Mutating an antibody Fv against a Nocardioides DUF1949 protein

The surface this antibody covers is mostly β-strand, with acidic side chains set among hydrophobic patches, and a loop and part of a helix alongside. It belongs to a DUF1949 domain-containing protein from Nocardioides, of which this sequence may be a single domain.

Target: MRAALEAAGTRERRLLREVGLEVEHAEAGRVEGELRSRGVELLDVQWGASVHLVLGVAPSDDAATRALLAEVTAGAAEPVALGERWVDVGGVAGA

Starting Fv: VH: QVKLVESGGGVVQPGRSLRLSCEASGFPFYQLSMHWVRQAPGKGLEWVAVINFIKNRKYYADSVKGRFTISRDNSKNTVFMQMDSLRAEDTAVYYCHRTLSTAYDEDDYWGQGTLVTVSS VL: DIQMTQSPSTLSASVGDRVTITCRASQFIGNLLAWYQQKPGKAPKLLIYKASNLASGVPSRFSGSGSETHFTLTISSLQPDDVATYYCQEVYGYPLTFGQGTKVEIK

All structures and binding outcomes here come from computation, not experiment. Numbering runs sequentially along each chain, without an antibody scheme. Binder residues are marked heavy-chain or light-chain, and unmarked residues are the target's. Each variant is made from and compared with the baseline, the best design so far.

1. Is binding lower or higher after mutating light-chain tyrosine 94 to valine? Prediction: much lower. Either side chain rests against Ala49, but nearby light-chain Val91 loses its contact with Gly48 and its backbone hydrogen bond with Ala49. New hydrogen bonds to His25 and His52 do not compensate. The larger ring may help seat the light chain against this target loop.

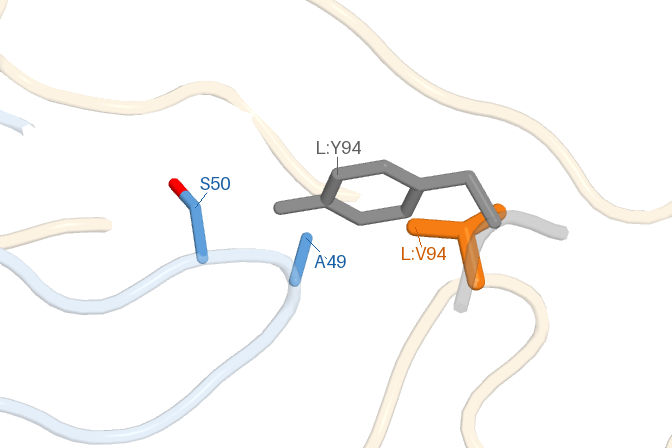
Light-chain tyrosine 94 to valine beside Ala49 and Ser50, with the old side chain gray, the new one orange and target residues blue. These views use one predicted model apiece and draw its polar contacts as dashes; a bond that most other predictions lack is treated as absent in the text.

2. Do heavy-chain asparagine 52 to glutamate and threonine 102 to isoleucine together improve on the baseline? Prediction: yes, an improvement, and both are carried forward. Heavy-chain Ile102 gives up threonine's hydrogen bonds to Asp44, but packs against Val45 and pairs with its backbone, as suits a nonpolar, strand-favoring residue. Heavy-chain Glu52 keeps the His52 contact while bringing a like charge near Glu22. Isoleucine looks the likelier contributor, though neither mutation is tested alone.

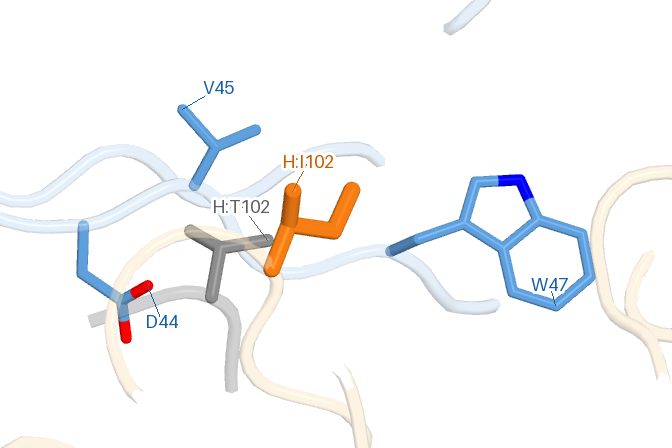
Heavy-chain threonine 102 to isoleucine, with Asp44, Val45 and Trp47.

3. How would you characterise the outcome of heavy-chain leucine 32 to tyrosine? Prediction: improved binding, making this the baseline. Tyrosine lies against Gln46, as leucine does, and adds a hydrogen bond to Asp44. Heavy-chain Thr99, Ile102 and Ala103 also gain packing along that strand. A ring tipped with a hydroxyl probably suits a site offering both a surface to cover and a carboxylate to reach.

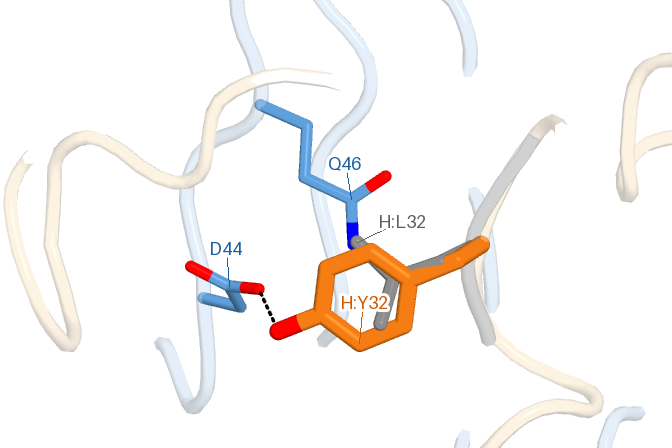
Heavy-chain leucine 32 to tyrosine, with Asp44 and Gln46.

4. With heavy-chain arginine 57 to lysine and alanine 103 to leucine, would the binder hold on more firmly? Prediction: yes, more firmly, and both join the baseline. Heavy-chain Lys57 preserves the salt bridge to Glu22. In CDR-H3, heavy-chain Leu103 keeps alanine's contacts with Asp44 and Val45 and extends to Leu42. That added hydrophobic contact is a plausible cause, although the two effects cannot be separated.

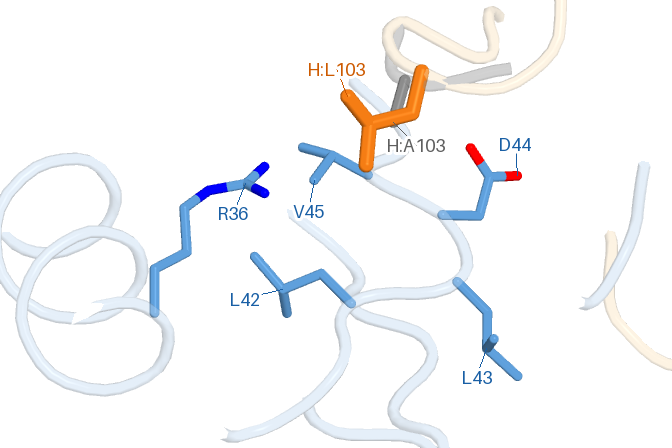
Heavy-chain alanine 103 to leucine, with Leu42, Asp44 and Val45.

5. Suppose we mutate heavy-chain glutamate 52 to leucine and phenylalanine 53 to leucine. Does the Fv become a poorer binder? Prediction: yes, a poorer one. Heavy-chain Phe53 spans His52, Val54 and Leu82, whereas its replacement reaches only His52. Heavy-chain Leu52 makes little contact, and the salt bridge from heavy-chain Lys57 to Glu22 disappears. The pair seems to loosen much of CDR-H2.

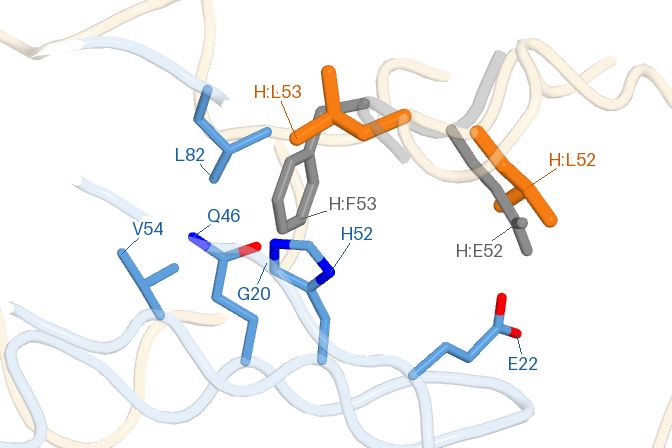
Heavy-chain glutamate 52 and phenylalanine 53 each to leucine, with Glu22, His52, Val54 and Leu82.

6. Is heavy-chain leucine 100 to histidine, with light-chain alanine 34 to glycine, a gain, a loss or neutral for binding? Prediction: a loss. Both original residues press against Trp47, and heavy-chain Leu100 also hydrogen-bonds to its backbone. Their replacements, one more polar and one without a side chain, only graze it. Together they probably weaken the nonpolar cradle around the tryptophan.

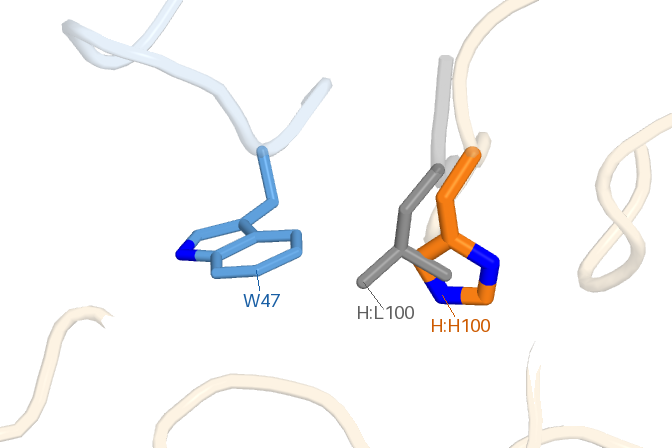
Heavy-chain leucine 100 to histidine, with Trp47.

7. Is binding lower or higher after heavy-chain isoleucine 102 to phenylalanine and light-chain tyrosine 49 to tryptophan? Prediction: lower. Both positions still meet Trp47, and heavy-chain Phe102 keeps the contacts with Val45. The losses appear elsewhere: heavy-chain Thr99 leaves Gln46, and light-chain Val91 leaves Gly48. Extra bulk around Trp47 may displace these neighbours.

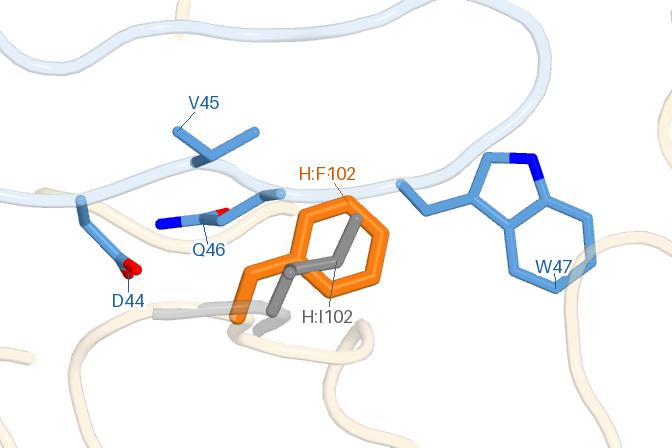
Heavy-chain isoleucine 102 to phenylalanine, with Val45 and Trp47.

8. Would you expect heavy-chain serine 101 to tyrosine, with light-chain tyrosine 49 to phenylalanine, to improve on the baseline? Prediction: no, a large step backward. Heavy-chain Tyr101 lies across Asp44 and Gln46 without serine's hydrogen bond to Asp44, and heavy-chain Leu100 loses its backbone bond to Trp47. In the framework, light-chain Phe49 still contacts Trp47. Suspicion falls on the new ring disturbing CDR-H3, though the pairing leaves this unproven.

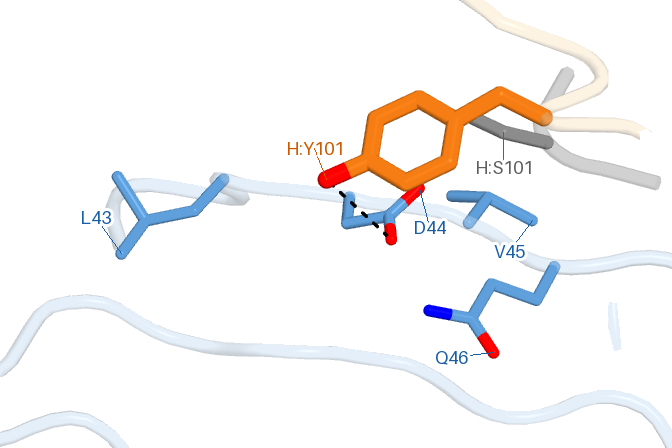
Heavy-chain serine 101 to tyrosine, with Asp44 and Gln46.

9. What is the binding outcome of heavy-chain lysine 55 to arginine and isoleucine 102 to tryptophan? Prediction: impaired binding. Heavy-chain Arg55 retains the salt bridge to Glu78 and adds another to Glu22. Heavy-chain Trp102, however, loses both packing and backbone pairing with Val45, and heavy-chain Leu100 stops packing against Trp47. The extra charge pairing apparently cannot offset a poorer fit along the strand.

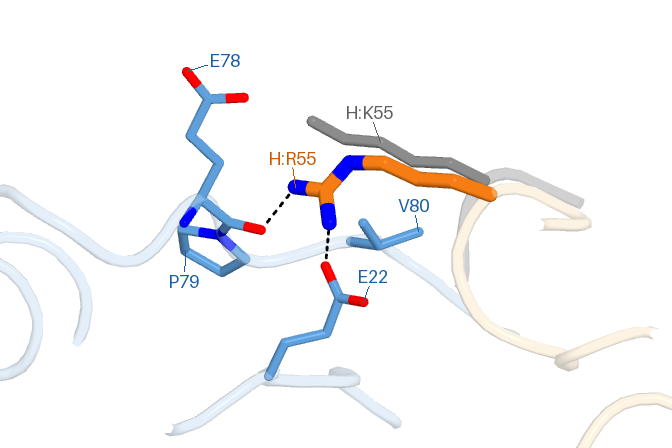
Heavy-chain lysine 55 to arginine, with Glu22, Glu78 and Val80.

10. Given heavy-chain threonine 99 to tyrosine and light-chain leucine 33 to isoleucine, would the binder grip more firmly? Prediction: no, less firmly. Heavy-chain Thr99 touches Gln46 and hydrogen-bonds to the Trp47 backbone, and tyrosine trades both for contact with Gly48. Light-chain residue 33 scarcely meets the target in either form, so that trade is the more visible explanation.

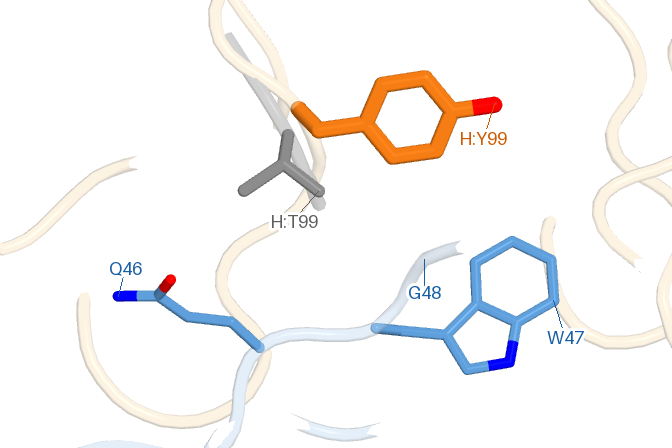
Heavy-chain threonine 99 to tyrosine, with Gln46, Trp47 and Gly48.

11. Suppose the only mutation is heavy-chain phenylalanine 53 to tyrosine. Is the binder poorer? Prediction: yes, poorer. The ring keeps His52 and Leu82 but loses Val54, as does heavy-chain Gln31. Since only a hydroxyl is added, this largely nonpolar patch seems to accommodate a polar tip badly.

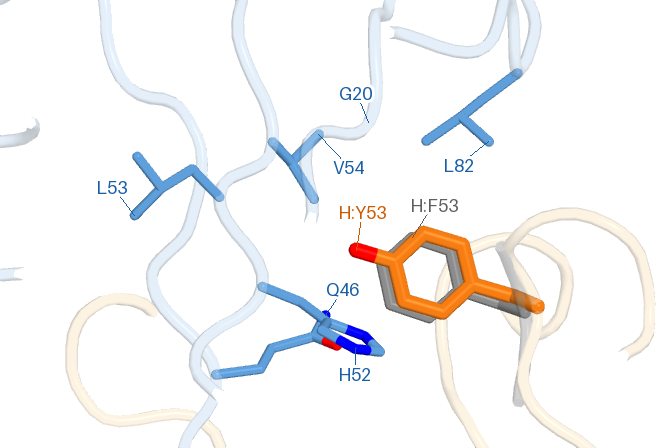
Heavy-chain phenylalanine 53 to tyrosine, with His52, Val54 and Leu82.

12. Gain, loss or neutral: which describes heavy-chain glutamate 52 to leucine with tyrosine 104 to tryptophan? Prediction: loss. Heavy-chain Leu52 keeps the His52 contact and removes the like charge near Glu22. Heavy-chain Trp104 exchanges a backbone hydrogen bond to Asp44 for packing there and against Ala93, Gly94 and Ala95. Much of this looks favorable, so the contacts do not readily explain the result.

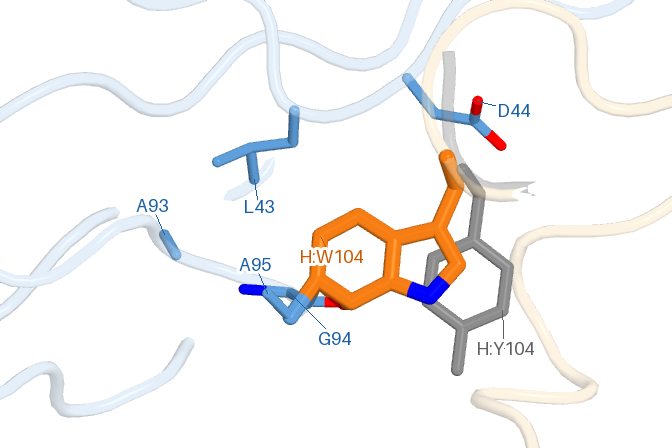
Heavy-chain tyrosine 104 to tryptophan, with Asp44, Ala93, Gly94 and Ala95.

13. Is binding lower or higher after heavy-chain leucine 100 to aspartate? Prediction: much lower. Leucine meets Trp47 through packing and a backbone hydrogen bond. With aspartate the binder cannot be placed reliably on the target, so its new contacts are unknown. Burying a carboxylate against the tryptophan ring would presumably be costly.

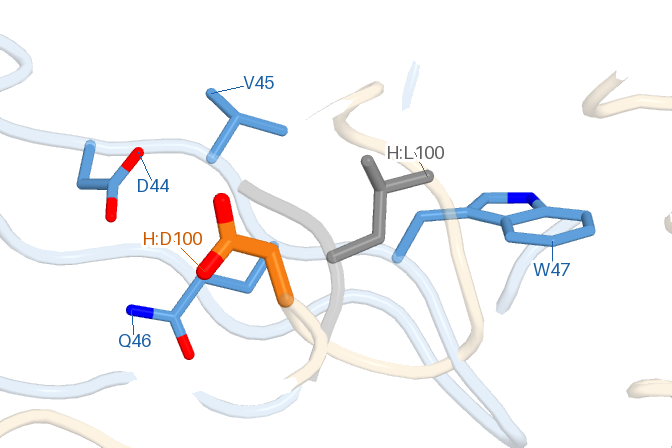
Heavy-chain leucine 100 to aspartate, laid onto the baseline's pose beside Asp44 through Trp47.

14. Do light-chain leucine 33 to valine and tyrosine 92 to lysine improve on the baseline? Prediction: no, roughly equal, and the baseline stands. Before and after, light-chain residue 33 only brushes Trp47 and light-chain residue 92 only brushes Ala49. There is probably little to gain or lose from these changes at the rim.

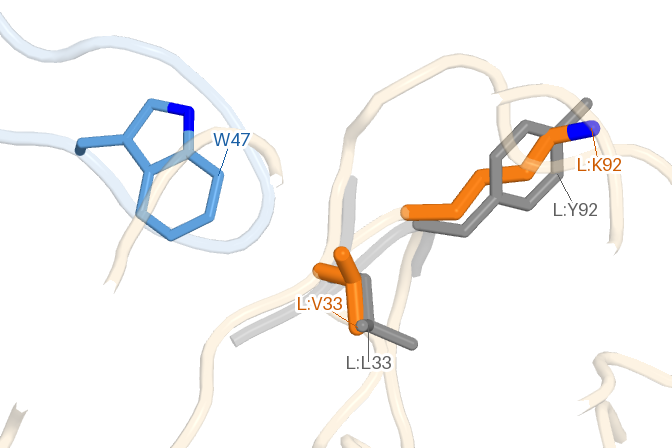
Light-chain leucine 33 to valine and tyrosine 92 to lysine, with Trp47.

15. How would you describe binding after heavy-chain serine 33 to arginine? Prediction: impaired. Serine hardly reaches the target, while arginine contacts Gly48 and His52 and hydrogen-bonds to Ser50. Yet heavy-chain Gln31 and Phe53 both lose Val54, and heavy-chain Glu52 loses His52. The long side chain appears to make its contacts at its neighbours' expense.

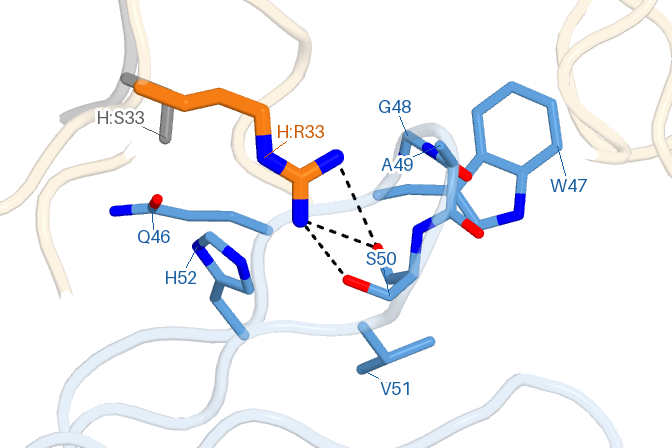
Heavy-chain serine 33 to arginine, with Gly48, Ser50 and His52.

16. Would heavy-chain serine 101 to glycine and leucine 103 to lysine give a firmer hold? Prediction: no, a weaker one. Glycine lacks the hydroxyl that bonds to Asp44, and heavy-chain Leu100 loses its backbone bond to Trp47. Heavy-chain Lys103 gives up Leu42 and brings positive charge near Arg36. Either mutation could be responsible, despite new backbone hydrogen bonds to Asp44.

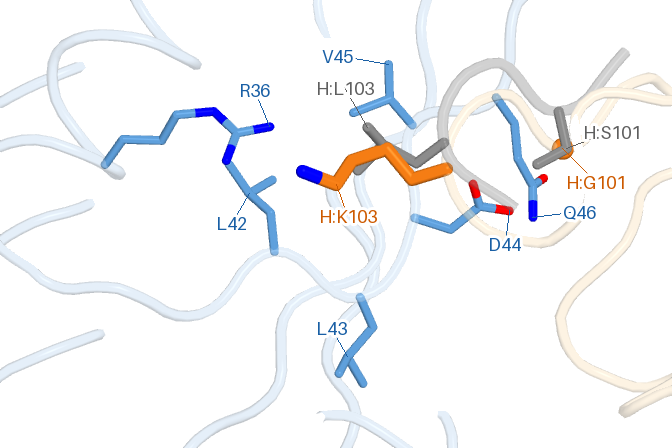
Heavy-chain serine 101 to glycine and leucine 103 to lysine, with Arg36, Leu42 and Asp44.

17. Suppose we mutate heavy-chain tyrosine 32 to asparagine and serine 101 to arginine. Is this a poorer binder? Prediction: yes, a poorer one. Heavy-chain Arg101 replaces serine's hydrogen bond to Asp44 with a salt bridge. The shorter heavy-chain Asn32 loses tyrosine's bond to Asp44 and most contact with Gln46, which heavy-chain Thr99 also leaves. The salt bridge seems insufficient to cover those losses.

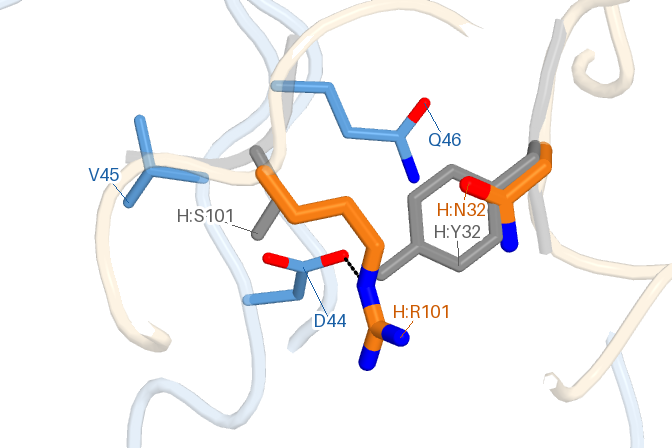
Heavy-chain tyrosine 32 to asparagine and serine 101 to arginine, with Asp44 and Gln46.

The best design overall is variant 4, predicted to bind far better than the start. It carries heavy-chain Tyr32, Glu52, Lys57, Ile102 and Leu103, with the light chain unchanged.

Final Fv: VH: QVKLVESGGGVVQPGRSLRLSCEASGFPFYQYSMHWVRQAPGKGLEWVAVIEFIKNKKYYADSVKGRFTISRDNSKNTVFMQMDSLRAEDTAVYYCHRTLSILYDEDDYWGQGTLVTVSS VL: DIQMTQSPSTLSASVGDRVTITCRASQFIGNLLAWYQQKPGKAPKLLIYKASNLASGVPSRFSGSGSETHFTLTISSLQPDDVATYYCQEVYGYPLTFGQGTKVEIK

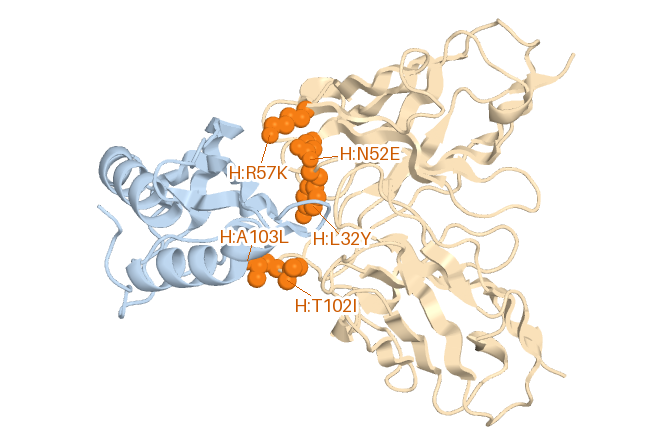
The final complex, with the target pale blue, the binder pale orange and side chains that differ from the start as orange spheres.

What, then, does this target want? The predictions favor a CDR-H3 that follows the strand from Asp44 to Trp47 and pairs with its backbone. That means aliphatic side chains at heavy-chain 100, 102 and 103, against Trp47, Val45 and Leu42, and small hydroxyl-bearing ones at heavy-chain 99 and 101, though most of this evidence comes from paired mutations. Single mutations support three aromatics: heavy-chain Tyr32 for Asp44 and Gln46, heavy-chain Phe53 for the Val54 patch, and light-chain Tyr94 beside Ala49. Heavy-chain Lys55 and Lys57 complement Glu78 and Glu22, while heavy-chain Tyr30 and Gln31, never varied, hydrogen-bond to Glu18.

The predictions disfavor a carboxylate or added bulk against Trp47, a hydroxyl on the ring facing Val54, and large side chains whose new contacts come at the price of backbone pairing or their neighbours' packing.